The target is C-type lectin domain family 4 member G-like, from Saccostrea: MVCLLNTRFLEERDGWKFFGNYKACESGWYPFAGHCYYLNETKVTWKAAKTQCTVQNSYLVEVNSAKEYKWISEMFLSENGNGNNTLITTTWIGARRKNDNVTWVQSNEPVLQSWVASSLDGRGNCVFMKYTGHWIDVSCGSAKHLHASVCEKMV

The starting nanobody, numbered sequentially along its chain, is: QVQLQESGGGLVQPGGSLRLSCAASGLTSSIIGMGWFRQAPGKEREFVAMIFRRSGFSDYADSVKGRFTISRDNGKNTVYLQMDSLKPEDTAVYYCAALPRGGGVYPDDPYYDSWGQGTQVTVSS

The predicted pose of the binder on its target:
Amino acid sequence: MVCLLNTRFLEERDGWKFFGNYKACESGWYPFAGHCYYLNETKVTWKAAKTQCTVQNSYLVEVNSAKEYKWISEMFLSENGNGNNTLITTTWIGARRKNDNVTWVQSNEPVLQSWVASSLDGRGNCVFMKYTGHWIDVSCGSAKHLHASVCEKMV
Amino acid sequence: QVQLQESGGGLVQPGGSLRLSCAASGLTSSIIGMGWFRQAPGKEREFVAMIFRRSGFSDYADSVKGRFTISRDNGKNTVYLQMDSLKPEDTAVYYCAALPRGGGVYPDDPYYDSWGQGTQVTVSS
Repeated sequence: MVCLLNTRFLEERDGWKFFGNYKACESGWYPFAGHCYYLNETKVTWKAAKTQCTVQNSYLVEVNSAKEYKWISEMFLSENGNGNNTLITTTWIGARRKNDNVTWVQSNEPVLQSWVASSLDGRGNCVFMKYTGHWIDVSCGSAKHLHASVCEKMV
Repeated sequence: QVQLQESGGGLVQPGGSLRLSCAASGLTSSIIGMGWFRQAPGKEREFVAMIFRRSGFSDYADSVKGRFTISRDNGKNTVYLQMDSLKPEDTAVYYCAALPRGGGVYPDDPYYDSWGQGTQVTVSS
């Protein structure tokens, strides 16, 4: 009864799945679709958030699909942000405005807005995402705009 | 420990309907979703549908889109699979499974943590 065999998860240090070989993310990182994600709960500027991800050999999250958004939302985002200590209300994302165009900083790809509830009005050059799925552009370095962040890297 | 109990399987004519239920107990915050899989004789287990616990976002295998609907109760501890317009090729044992938070495995990589014992669905004329 192969389908009744026990399911096991990789511990980050023990690393390996027993239903087949796959690599899990390191401790504190959550895997999705070939990438690893890390939550920084401390509210900081976009520039500081980018640096926090770079120090971990990663980048500010780049949200490339509705499925990725839905998973990030399920994993990290909540209206209250304190349902447990892994939920936040907003996150910086790795999008930046350059010459009136919004691009992903890590991939250099254009930000696709056809699936996003966009409010990018030119108020600033850096972008955060609310638990509602709205994206808002604001100053990259102003102490008036402090948010948590999600880092992303390849498995 | 998460325990899953399926019910609602049976024999049905082609074009008919069934509603499967999966009652979960012992769900922890580490479980972010639930799903349905099926295995026909001589075939590999295949994904059918999934639903996230908090958001209610759901997704389906192409072979069942438009015919099957996954849903959950308000307590989010029971999921349902409404199966309409059933075909002989839907004949299988249907399994409920829990999607763990730490696995990061989306439905197309079926490392679901816990499984029910399955319920038989037979569609025959």

All structures and binding outcomes here come from computation, and none has been measured.

Problem: Round 1 makes two substitutions in the nanobody's CDR3, P100L and Y111H. How does the result compare with the starting design, our reference?

Solution: Predicted affinity decreases. Leucine frees a backbone that proline constrains, and histidine is smaller and more polar than tyrosine. Neither design can be placed reliably on the target, so contacts cannot explain the loss. The reference stays.

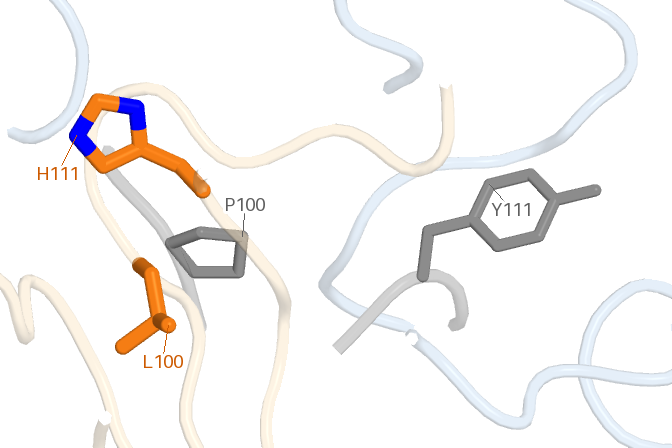
P100L and Y111H, with the old binder laid onto the new pose, old side chains gray and new ones orange; target residues, blue when drawn, are too distant to appear. These views use one predicted model apiece and draw its polar contacts as dashes; only those that persist from model to model count as bonds in the text.

Problem: What happens when Y111W enlarges an aromatic ring in CDR3?

Solution: The substitution is predicted to weaken binding and is dropped. Tryptophan offers more surface but lacks tyrosine's hydroxyl. Either difference could matter, and there are no dependable contacts to tell us which.

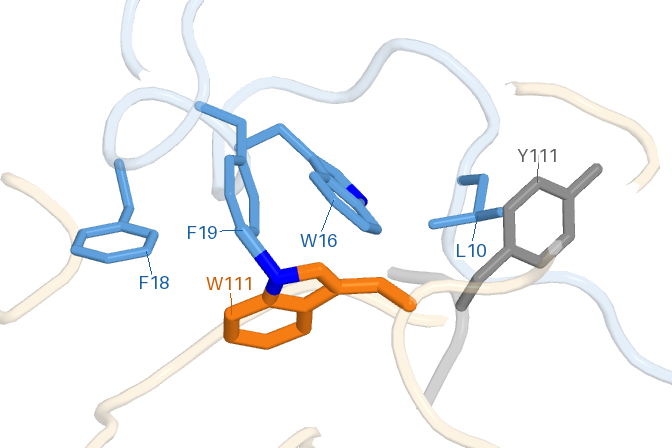
Y111W with target L10, W16, F18 and F19, the old binder laid onto the new pose.

Problem: Round 3 turns to CDR2 with F52H. What would you expect?

Solution: Predicted affinity decreases, so the binder keeps F52. Histidine preserves a flat ring while making it polar. Perhaps this position needs a hydrophobic face, although the placement of both designs is uncertain.

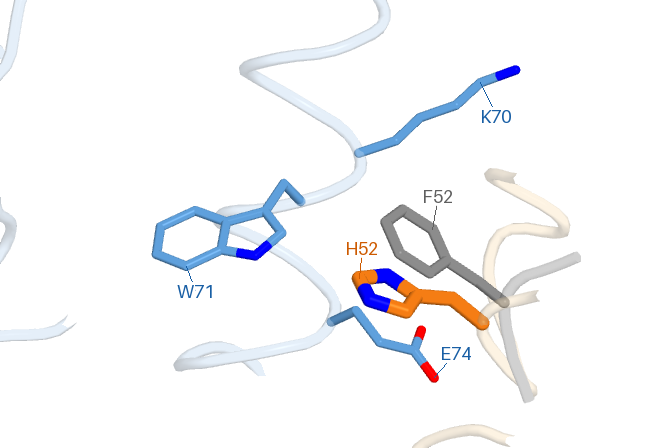
F52H with target K70, W71 and E74.

Problem: R54V replaces a long, charged CDR2 side chain with a short, hydrophobic one. How does it fare?

Solution: Valine is predicted to weaken binding and is set aside. The binder gives up reach, positive charge and hydrogen bond donors all at once, and without a settled pose we cannot separate their effects.

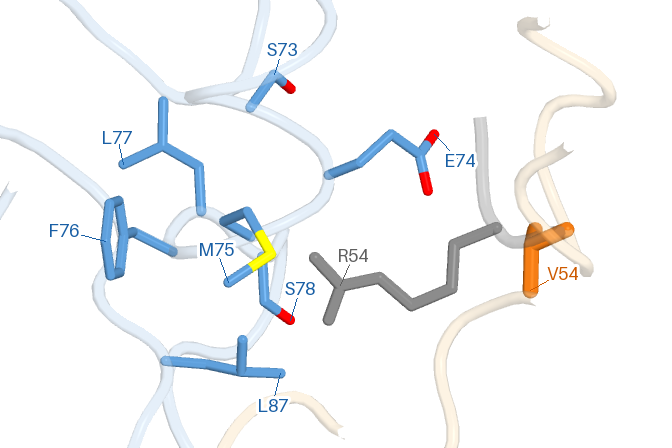
R54V with target residues S73 to S78 and L87.

Problem: What does F57E, also in CDR2, do to the reference?

Solution: It decreases predicted affinity, and F57 stays in the binder. Burying a carboxylate costs much more than burying a phenyl ring. That is a plausible reason, though no trustworthy contacts support it in this round.

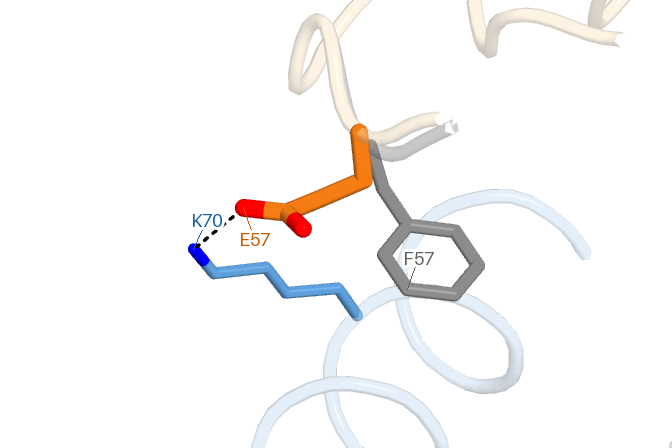
F57E with target K70, the old binder superposed on the new pose.

Problem: Round 6 changes neighbouring CDR2 arginines through R53N and R54M. Which way does the prediction move?

Solution: Together they are predicted to weaken binding, and neither is kept. The loop loses two positive charges, although methionine retains much of arginine's length. The binding geometry is unresolved, and either substitution could be responsible.

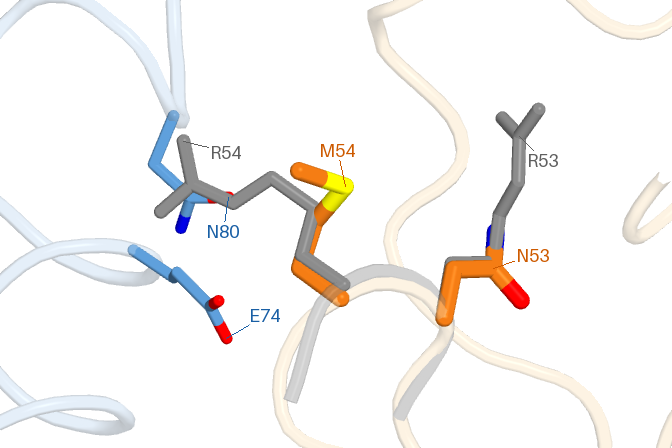
R53N and R54M with target E74 and N80, the old binder laid onto the new pose.

Problem: Suppose F52H comes with S55R, which adds an arginine to CDR2. What follows?

Solution: Predicted affinity decreases, leaving the reference unchanged. F52H is already unfavorable alone, so we learn only that S55R does not rescue it. No reliable interface is available to say more.

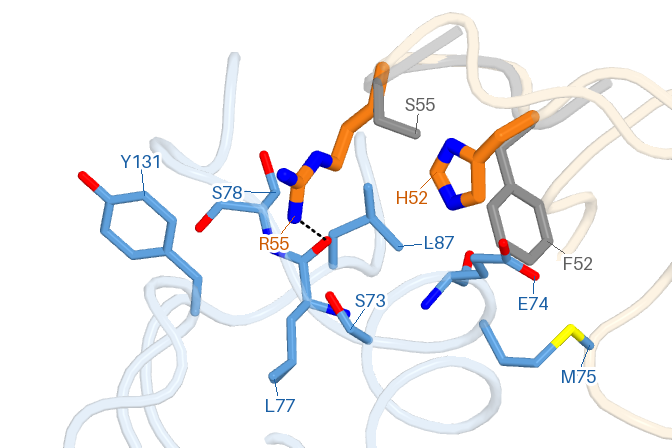
F52H and S55R with target residues including S73, E74 and Y131, the old binder superposed on the new pose.

Problem: How does the binder respond to R54N, which offers a neutral amide?

Solution: Asparagine is predicted to weaken binding and is discarded. The contacts remain unknown, but a short polar residue now joins a short hydrophobic one in falling behind arginine. Length or charge may be what counts.

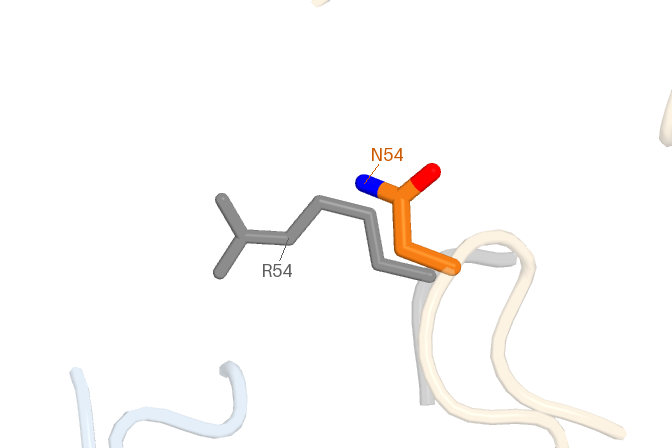
R54N, with the old binder laid onto the new pose and no target residue near enough to draw.

Problem: Round 9 moves to CDR1 with I32Y. What does an aromatic ring do here?

Solution: Predicted affinity decreases, so the reference holds. Tyrosine is bulkier and more polar than isoleucine, and the position may prefer a compact aliphatic group. With no firm pose, that is only an inference.

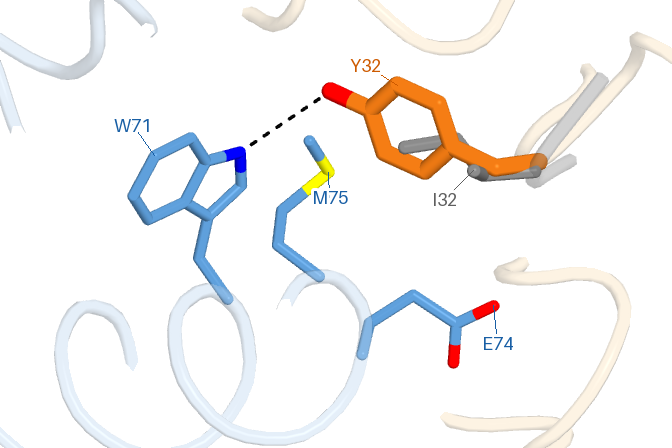
I32Y with target W71, E74 and M75.

Problem: What if the binder receives Y111H alone, without P100L?

Solution: This too is predicted to weaken binding and is dropped. Both a smaller and a larger ring now trail tyrosine, suggesting that its shape or hydroxyl is useful, though neither comparison supplies contacts we can trust.

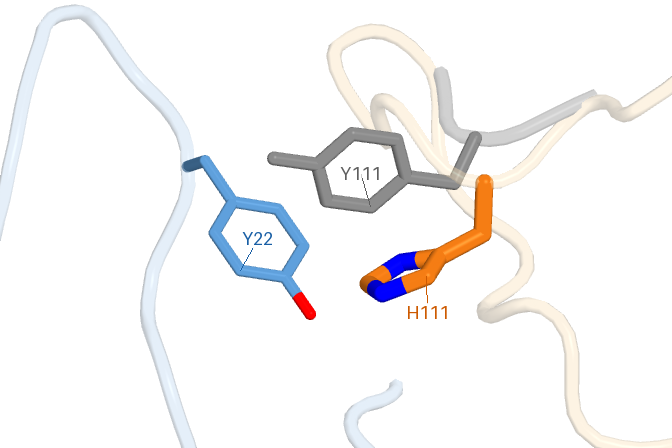
Y111H with target Y22, the old binder superposed on the new pose.

Problem: Round 11 pairs R54P in CDR2 with G102V in CDR3. What is your guess?

Solution: The pair decreases predicted affinity and is not carried forward. Both substitutions restrict the backbone, but losing the binder's R54 could be explanation enough. The pose is uncertain, and the effect of G102V itself is unknown.

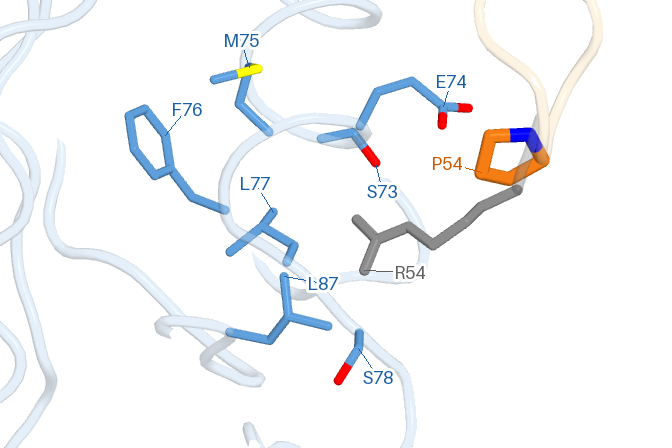
R54P with target residues S73 to S78 and L87.

Problem: How does I32P in CDR1 compare with the reference?

Solution: Proline is predicted to weaken binding, and the reference stands. It removes a backbone hydrogen bond donor and might distort the loop. Neither design docks convincingly enough to check that idea.

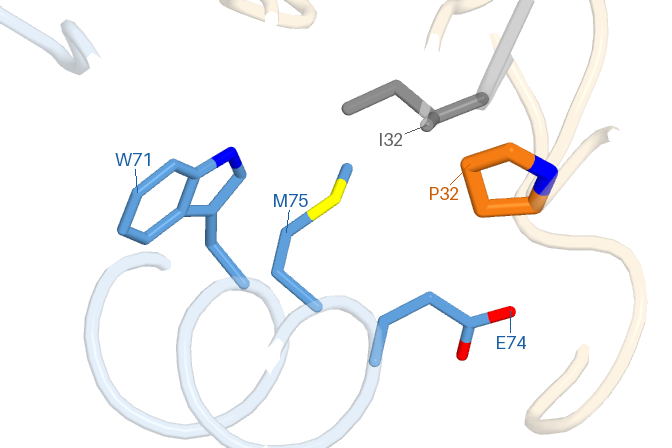
I32P with target W71, E74 and M75.

Problem: R54T puts a small, hydroxyl-bearing side chain into CDR2. What is the effect?

Solution: Predicted affinity decreases, and the binder retains R54. Contacts again offer no explanation, but valine, asparagine and threonine each lose as single substitutions, and all lack arginine's reach and charged tip.

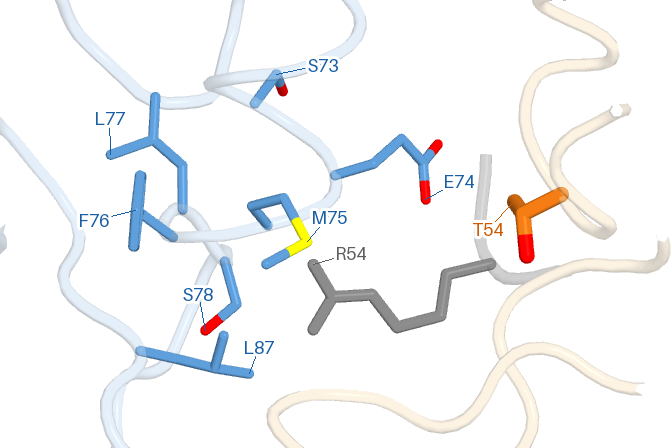
R54T with target residues S73 to S78 and L87.

Problem: Round 14 makes V105Y in CDR3. How does tyrosine compare with valine?

Solution: Predicted affinity increases greatly, and this design becomes the reference. The valine version has no reliable placement, whereas the new one settles onto the target with Y105 resting against target F32 and A33. The larger ring probably reaches a hydrophobic patch that valine cannot cover, giving CDR3 an anchor. Because the substitution comes alone, the gain belongs to it.

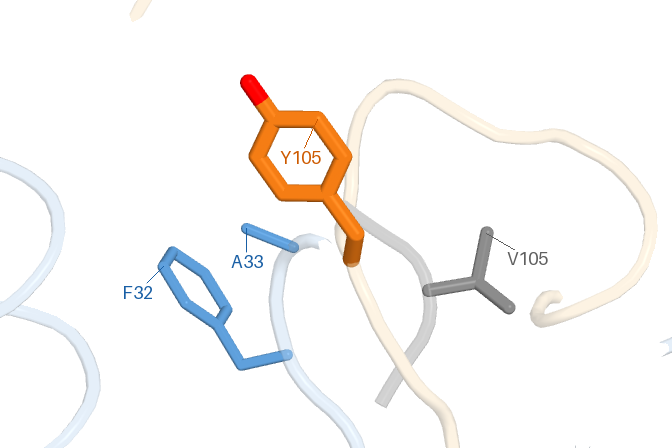
V105Y with target F32 and A33.

Problem: With Y105 in place, what happens when G102F and G103S replace two CDR3 glycines?

Solution: The pair is predicted to strengthen binding, and both join the reference. Binder G102 only grazes target Y30 and P31, while F102 packs against target Y30 and F76. Binder position 103 stays in light contact, brushing target P31 as glycine and Y30, P31 and M75 as serine.

The pose also shifts. Binder R54 gives up its hydrogen bonds and packing with target E74, gaining a hydrogen bond to target S73 and contact with E79. Meanwhile, binder I32 comes to lie against target E74. The new aromatic cluster is a likely contributor, but we cannot separate it from the serine or the rearrangement.

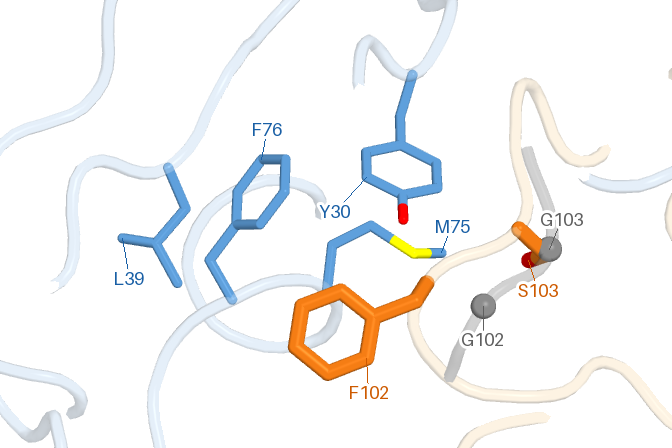
G102F and G103S with target Y30, L39, M75 and F76, the old binder laid onto the new pose.

Problem: I32V shortens a CDR1 side chain by one carbon. What do you expect?

Solution: Predicted affinity increases, so V32 enters the reference. Isoleucine touches target E74 and M75, and valine keeps only the contact with E74. A lost contact does not by itself explain a gain. Valine may fit more comfortably against the target helix while preserving the branched, aliphatic character that tyrosine and proline lack, although those two are tested on the starting design.

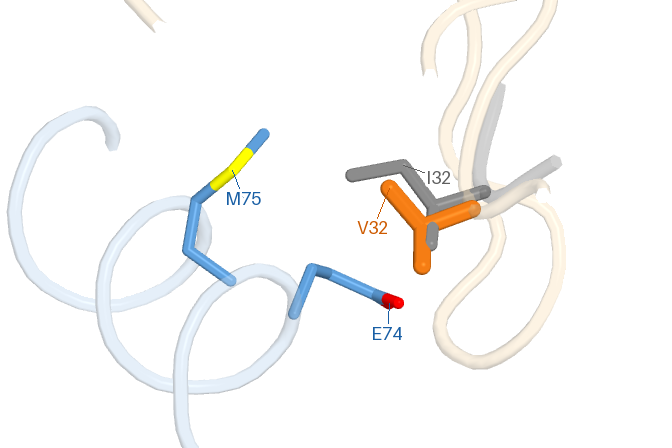
I32V with target E74 and M75.

Problem: Round 17 combines F57D in CDR2 with Y106I in CDR3. How does this design fare?

Solution: The combination is predicted to weaken binding sharply, and the reference is retained. Beforehand, binder F57 lies against target K67 and K70, and binder Y106 against target F32. Afterwards, the nanobody has no dependable pose.

An aspartate near lysines might look attractive, but lysine also has a long hydrocarbon stem on which a ring can rest. Losing that packing would fit both F57D and the earlier F57E. Y106I removes an aromatic contact as well, so neither substitution can take the blame alone.

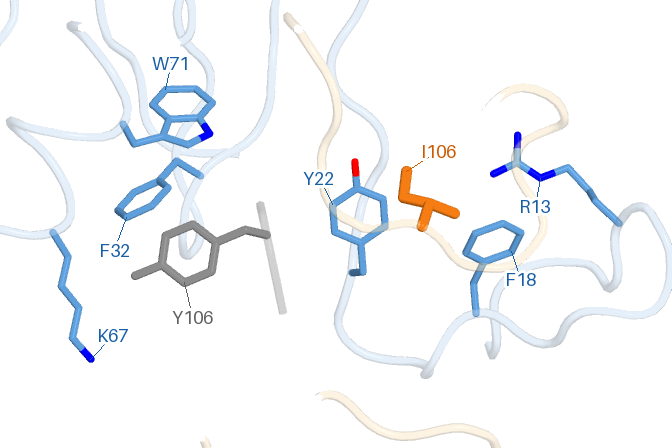
Y106I with target residues including F32, K67 and W71, the variant laid onto the earlier design's pose.

The best design overall carries I32V, G102F, G103S and V105Y. Its predicted affinity is far higher than that of the start, and its interface is modelled with confidence. Its sequence is: QVQLQESGGGLVQPGGSLRLSCAASGLTSSIVGMGWFRQAPGKEREFVAMIFRRSGFSDYADSVKGRFTISRDNGKNTVYLQMDSLKPEDTAVYYCAALPRFSGYYPDDPYYDSWGQGTQVTVSS

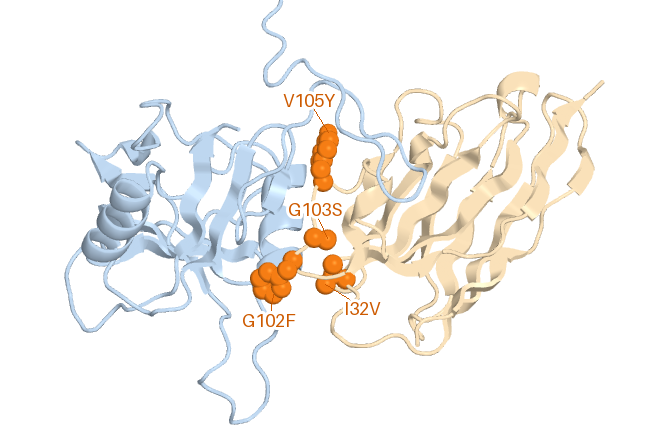
The whole final complex, with the target pale blue, the binder pale orange and the side chains that differ from the start as orange spheres.

What, then, does this target want? The predictions favor an aromatic CDR3 spread over the target's Y30 to A33 segment. The clearest evidence is for binder Y105, which covers target F32 and A33 and forms a backbone-to-backbone hydrogen bond with P31. Around it, binder F102 meets target Y30, L39 and F76, binder Y106 meets target F32, and binder Y111 meets target P31.

Along the target's helical stretch from K67 to F76, the predictions favor hydrophobic packing bordered by polar contacts. Binder F52 lies against target K70, W71 and E74, and binder F57 against target K67 and K70. The binder's compact V32 touches target E74, and its L99 touches target M75. Binder R54 hydrogen bonds to target S73 and the backbone of L77 while reaching E79 and Y131. Binder D59 forms a salt bridge with target K67. Further hydrogen bonds run from binder S55 to target E74, from the backbone of binder G104 to target W71, and from binder R101 to the target backbone at M75 and F76.

For the binder, the predictions therefore favor aromatic side chains at 52, 57, 102, 105, 106 and 111, arginine at 54, and a small branched residue at 32, with the evidence at 102 and 106 resting on paired substitutions. They disfavor acids at 57, histidine at 52, short neutral residues at 54, tyrosine or proline at 32, and histidine or tryptophan at 111. Most of those warnings come from designs with uncertain poses, so the final contacts make them plausible without proving their cause.